# Mutating a nanobody against a phosphate transport regulator

The target is a phosphate transport regulator from Candidatus Methylomirabilis limnetica, possibly just one domain of it.

Target sequence: MGRSDGVCRRISREMVALILASAEQVVKAIGDLPRFVGVEEICVEINRLENEADDLYRRAIAGLFEGEQPILEVTKWKEIYELLEGVTDRCEDVANVVETIVLKHA

Starting nanobody: EVQLVESGGGLVQPGGSLRLSCAASGGTSSIKLIGWFRQAPGKEREFVAAIIRRNGITAYADSVKGRFTISADNSKNTAYLQMNSLKPEDTAVYYCAKIQYLRPTDWGQGTLVTVSS

Predicted structure:
Amino acid sequence: MGRSDGVCRRISREMVALILASAEQVVKAIGDLPRFVGVEEICVEINRLENEADDLYRRAIAGLFEGEQPILEVTKWKEIYELLEGVTDRCEDVANVVETIVLKHA
Amino acid sequence: EVQLVESGGGLVQPGGSLRLSCAASGGTSSIKLIGWFRQAPGKEREFVAAIIRRNGITAYADSVKGRFTISADNSKNTAYLQMNSLKPEDTAVYYCAKIQYLRPTDWGQGTLVTVSS
């Protein structure tokens, strides 16, 4: 019995780890916002994490279509991966908003 | 590599309006924040407005807030700056730029806006 769920769950945990790292950076950015200290470096790190999540997402999607998985399993994991990658996008959106605040007050 | 081309500058009377365009080409998927900057004669380039392409959130310098509107049409890879209630102090060369990590990294050639009687 080939259990594709094991691989997909591992990939999902890896994506969640990237989400957690991104959220921690968002907390730092908001906490440091009044002083405008270190914001550039935080935005760089959030962008790096989003890019890493996007790369993982693309490889995960490709892997789903390379296997012999039932179409319902492919559809399920595709939706899960899309939602997880979307969370890192939301963290990057916050970073971009922080950038606009810094630009306005510079 | 991103190429940005501004257009729409010209001569306008005080109180008038102009709409600037910034057409982007090349690696446009790398553009997250796009902004307008301006440089008046003898002055340093200053921030005017920015927009986040993905969600449309905008920011404006205090000197233009309420008079200028930045927008984007992502399907055309184009950003716009609608400038209303123009004043002589708005006279400048207007530049569009890709903003990355708080820094403009790729600039257009600029378009001249002259507000004069």

The site is helical, spanning target residues V39 to N47 and D89 to K104. Numbering runs sequentially along each chain, without an antibody scheme. All structures and outcomes here are computed, and no binding has been measured. Each mutant is built from the running best and compared with it.

## I99->V and Y101->F

Problem: What happens when CDR3 takes I99->V and Y101->F?

Solution: Predicted binding is stronger, and this becomes the running best. Valine keeps isoleucine's contact with target L103. Phenylalanine gives up tyrosine's hydrogen bond to target N47 but still lies against C43, V44 and N47, suggesting that the ring matters more than the hydroxyl.

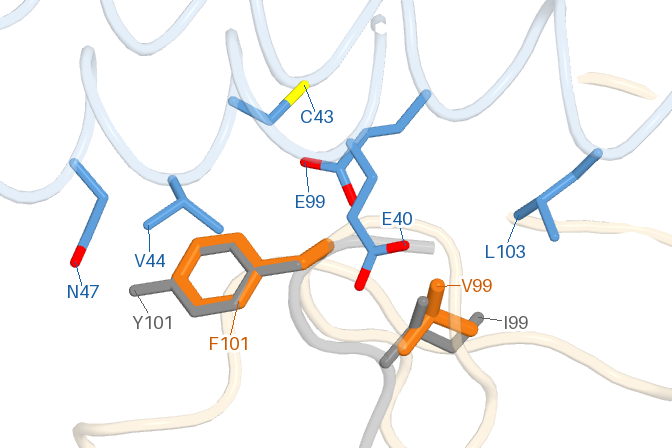
Y101->F and I99->V, with old side chains gray, new ones orange, and target residues including C43, V44, N47 and L103 blue. In every panel, a dashed line is a polar contact in that particular model; only those that persist from model to model count as bonds in the text.

## N55->I and I57->V

Problem: How does CDR2 respond to N55->I and I57->V?

Solution: Predicted affinity is higher, and both mutations carry forward. Isoleucine 55 rests against target D93, which asparagine only grazed, while the shorter valine 57 draws back from target V97. The added contact may outweigh the lost one.

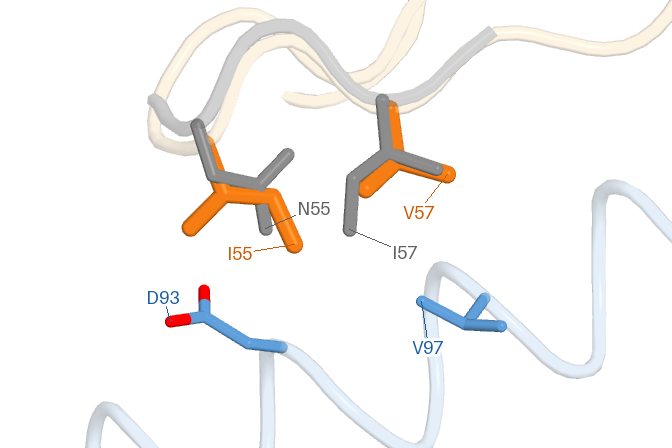
N55->I and I57->V beside target D93 and V97.

## V57->Y and L102->R

Problem: What comes of V57->Y in CDR2 with L102->R in CDR3?

Solution: The pair is expected to hurt and is dropped. Tyrosine reaches target V97, but arginine loses leucine's packing against target V39, E40, E99 and V102, and its backbone hydrogen bond to E99. Despite the nearby acids, this spot seems to suit a hydrophobic side chain.

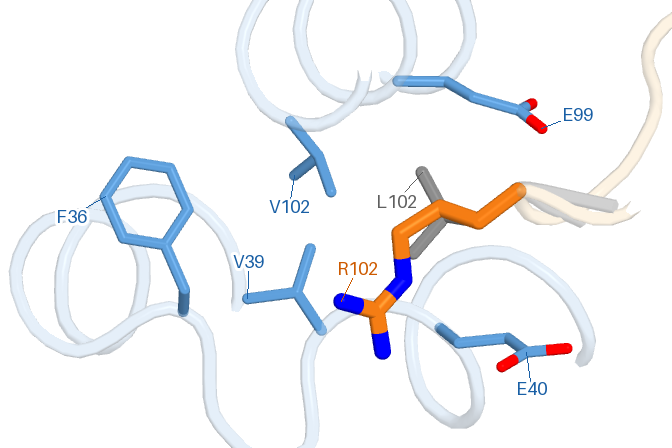
L102->R among target V39, E40, E99 and V102.

## L33->V and I55->L

Problem: Do L33->V in CDR1 and I55->L in CDR2 make a difference?

Solution: Predicted binding is much weaker, so neither stays. Residue 33 trades target E99 and T100 for N96, while residue 55 still meets target D93. The binder's R54 also loses its hold on target D89, so these modest swaps may disturb a neighbor.

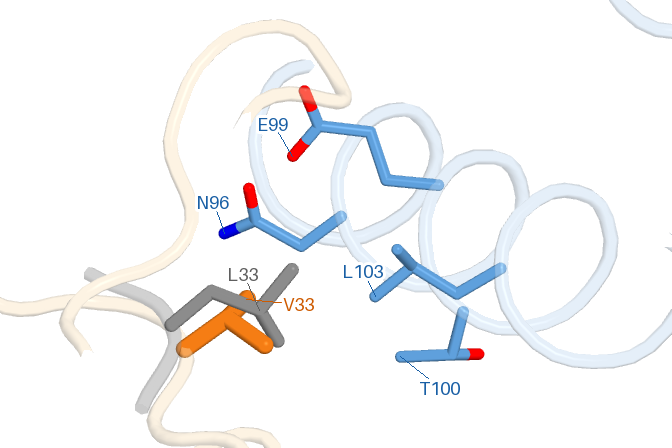
L33->V near target N96, E99 and T100.

## V57->Y, A59->H and L102->R

Problem: What if A59->H in CDR2 joins V57->Y and L102->R?

Solution: Predicted affinity is far lower, and the mutant is discarded. The nanobody can no longer be placed reliably. The other two mutations hurt less without histidine, so it probably crowds the spot where alanine meets target T100.

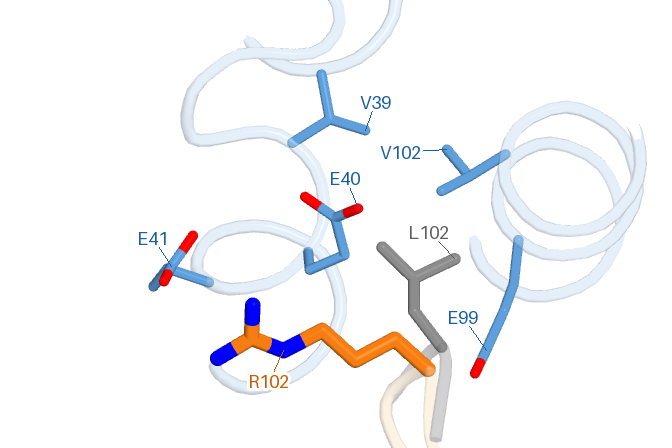
L102->R with target V39, E40, E99 and V102.

## R54->W and V99->I

Problem: How does R54->W in CDR2 fare with V99->I in CDR3?

Solution: These are expected to hurt badly and are left behind. The binding geometry becomes uncertain. Isoleucine 99 was present at the start, so suspicion falls on tryptophan, which cannot reproduce arginine's salt bridges to target D89, E92 and D93.

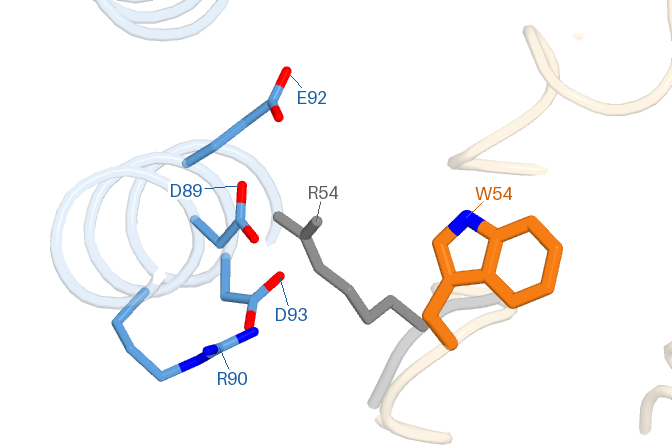
R54->W beside target D89, R90, E92 and D93.

## R54->G and R103->K

Problem: What is the effect of R54->G in CDR2 plus R103->K in CDR3?

Solution: The running best stands, as predicted binding is far weaker. Lysine forms a salt bridge with target E40, which arginine 103 only brushes in the running best. Glycine, however, makes no lasting contact, and one new bridge seems poor payment for those lost at position 54.

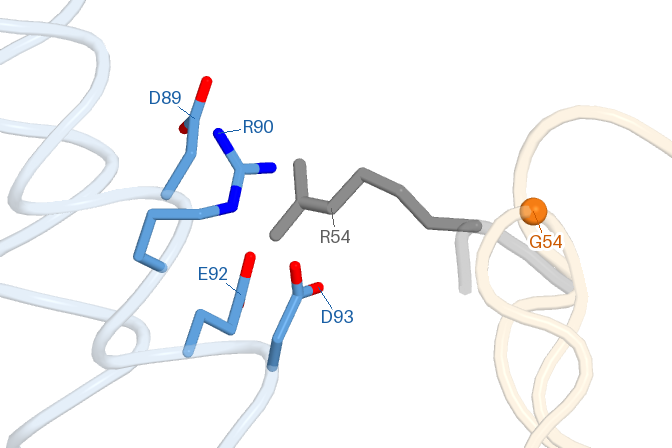
R54->G beside target D89, R90, E92 and D93.

## R54->N and R103->K

Problem: And if R103->K comes with R54->N instead?

Solution: Predicted affinity is lower, so this is not kept. Lysine again pairs with target E40, and asparagine hydrogen-bonds to target D93. That bond may explain why asparagine costs less than glycine, though a neutral amide cannot replace arginine's charge.

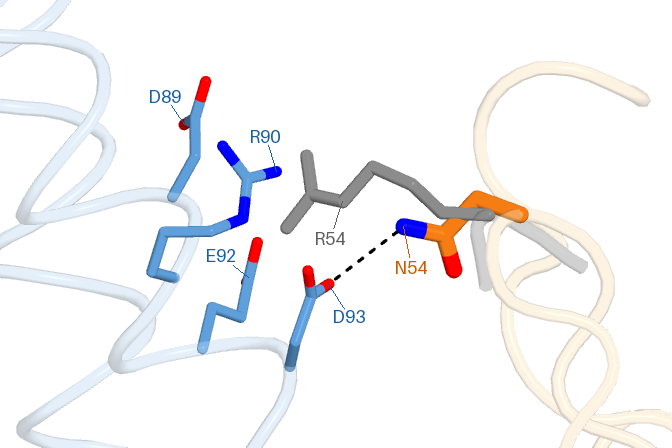
R54->N beside target D89, R90, E92 and D93.

## L33->E, R54->Q and R103->Y

Problem: What follows from L33->E, R54->Q and R103->Y, one in each CDR?

Solution: Predicted binding is much weaker, and all are dropped. No dependable complex emerges. Removing two positive charges and adding a negative one near target E99 plausibly suits this acidic surface poorly.

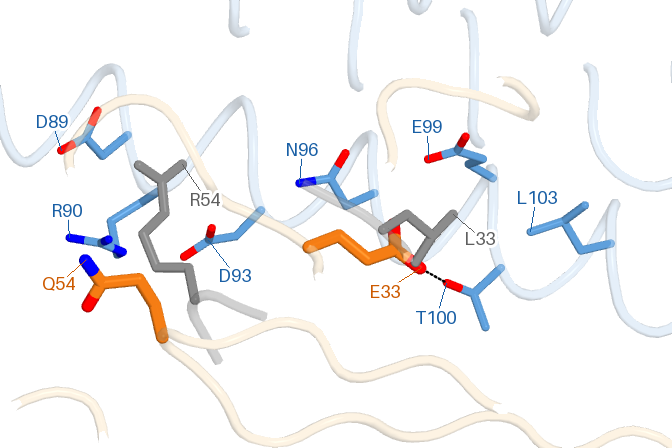
R54->Q and L33->E near target D89, D93, E99 and T100.

## K32->L and F101->W

Problem: How do K32->L in CDR1 and F101->W in CDR3 play out?

Solution: The mutant is set aside with far lower predicted affinity. Its position on the target is uncertain. Leucine cannot make lysine's salt bridge to target E92, and tryptophan may be too bulky for phenylalanine's place against target C43, V44 and N47.

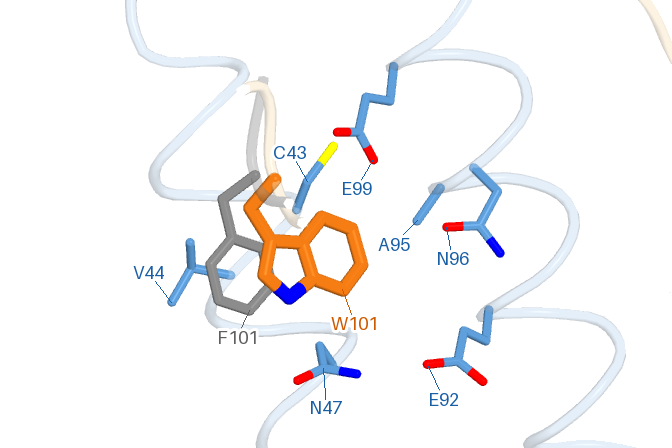
F101->W near target C43, V44 and N47.

## I52->V, L102->I and R103->K

Problem: What does I52->V in CDR2 do alongside L102->I and R103->K in CDR3?

Solution: Together they are expected to help, giving a new running best. Valine 52 keeps target N96 and V97 but releases T100, and isoleucine 102 preserves leucine's contacts. Lysine gains a salt bridge with target E40, and the binder's V57 settles against target V97. The bridge may contribute, though no mutation is tested alone.

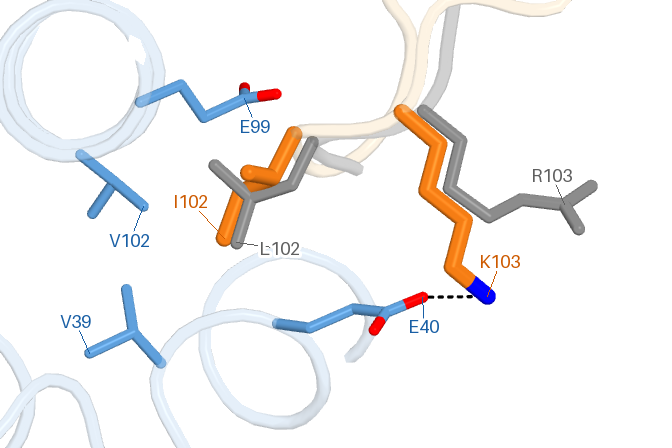
L102->I and R103->K with target V39, E40, E99 and V102.

## L33->I and F101->M

Problem: Where do L33->I in CDR1 and F101->M in CDR3 lead?

Solution: Predicted binding is far weaker, and neither is retained. Isoleucine adds contact with target N96, while the binder's K32 loses its bridge to target E92. Methionine touches the same residues as phenylalanine, so contacts alone hardly explain so large a drop. A flexible chain may fit less well than a flat ring.

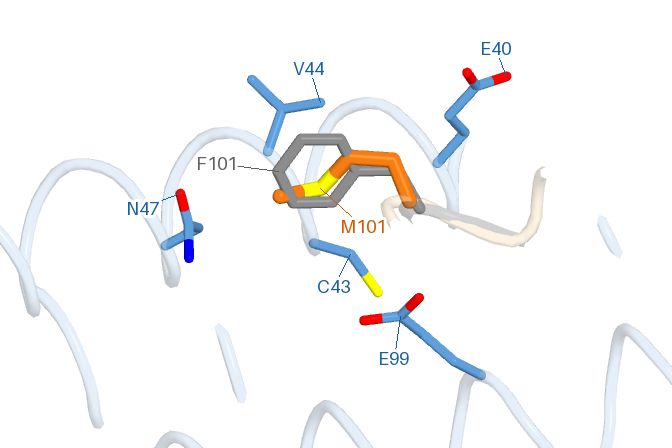
F101->M against target C43, V44 and N47.

## V52->I and F101->K

Problem: What about V52->I in CDR2 with F101->K in CDR3?

Solution: This pair is expected to hurt greatly and is discarded. Isoleucine regains target T100. Lysine keeps only target V44, losing C43, N47 and the backbone hydrogen bond to E99. Since earlier running bests carried I52, lysine is the likelier cause.

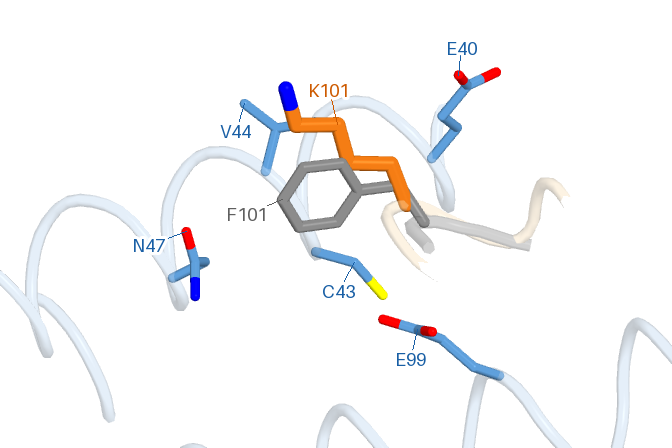
F101->K near target C43, V44, N47 and E99.

## Q100->R and F101->D

Problem: How do the CDR3 neighbors Q100->R and F101->D perform?

Solution: Predicted affinity is lower, leaving the running best unchanged. Glutamine only skimmed target E99, and arginine adds just glancing contacts with target N47 and N51. Aspartate keeps target V44 and the backbone bond to E99 but loses C43 and N47, probably because it is too short and polar to stand in for a ring.

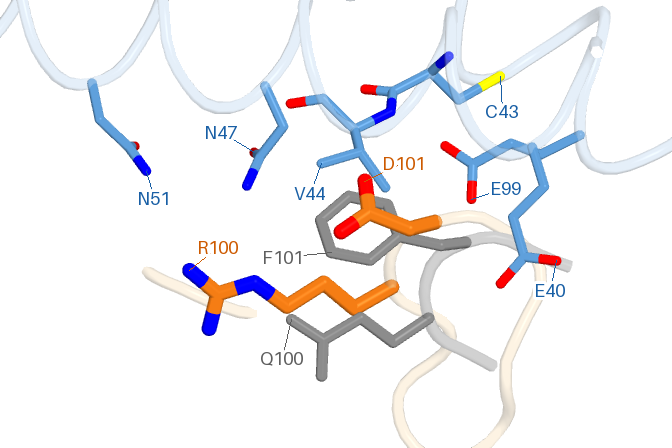
F101->D and Q100->R near target V44, N47, N51 and E99.

## L33->I and I102->L

Problem: What happens when L33->I is paired with I102->L in CDR3?

Solution: Predicted binding is about the same, and the running best stays. Leucine 102 matches isoleucine's contacts. Isoleucine 33 again adds target N96 while the binder's K32 loses its bridge. Those changes seem tolerable, which points to F101->M as the main cost in the earlier L33->I mutant.

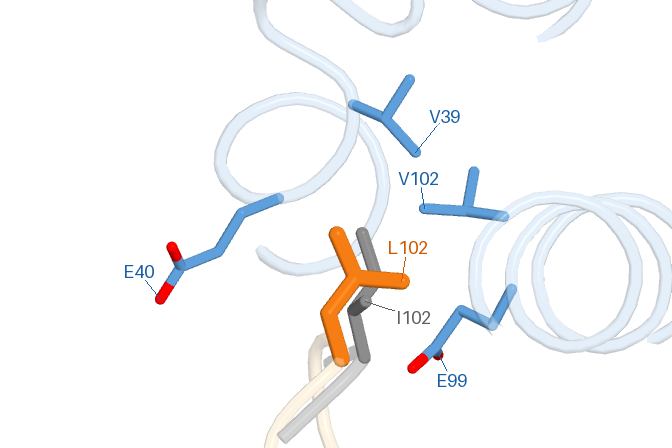
I102->L among target V39, E40, E99 and V102.

## L33->R and V99->G

Problem: What results from L33->R in CDR1 and V99->G in CDR3?

Solution: Predicted affinity is much lower, so both are dropped. Arginine leaves target E99 and T100 to bond with E92 and N96, and glycine loses target L103. The nanobody shifts, and its R54 lets go of target E92. The new salt bridges apparently cannot make up for the lost packing.

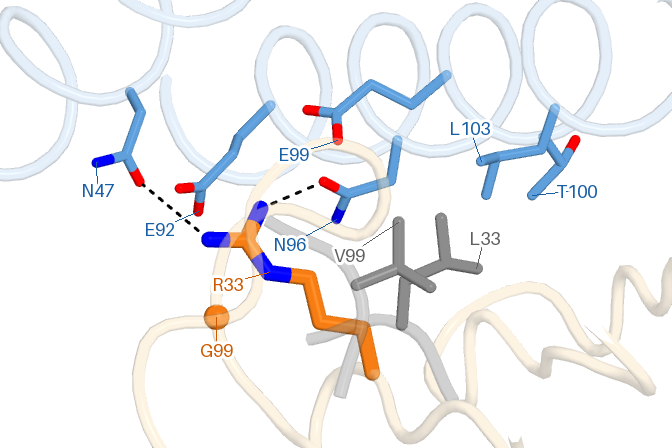
L33->R and V99->G near target E92, N96, E99, T100 and L103.

## What this target wants

The overall best carries I52->V, N55->I, I57->V, I99->V, Y101->F, L102->I and R103->K. Its predicted binding is far stronger than the starting design's, with a confidently modelled interface.

Final sequence: EVQLVESGGGLVQPGGSLRLSCAASGGTSSIKLIGWFRQAPGKEREFVAAIVRRIGVTAYADSVKGRFTISADNSKNTAYLQMNSLKPEDTAVYYCAKVQFIKPTDWGQGTLVTVSS

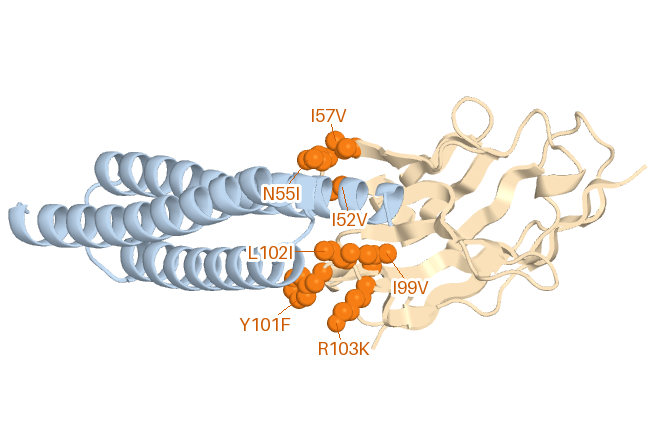
The final complex, with the target pale blue, the binder pale orange, and side chains that differ from the start as orange spheres.

The predictions favor hydrophobic packing flanked by positive charge. In CDR3, that means phenylalanine at 101 against target C43, V44 and N47, and isoleucine or leucine at 102 against target V39 and V102, with both backbones bonding to target E99. The binder's R54 serves the target's acidic D89, E92 and D93, while its K103 pairs with target E40.

Aliphatic side chains at binder positions 33, 52, 55, 57 and 99 fill in the surface, with alanine at 59. In the framework, F47 meets target L103 and K104, and D62 pairs with that lysine.

Although the mutations come in combinations, the predictions argue against replacing the binder's R54, putting charge at 33, 101 or 102, swapping F101 for methionine, or adding bulk at 59.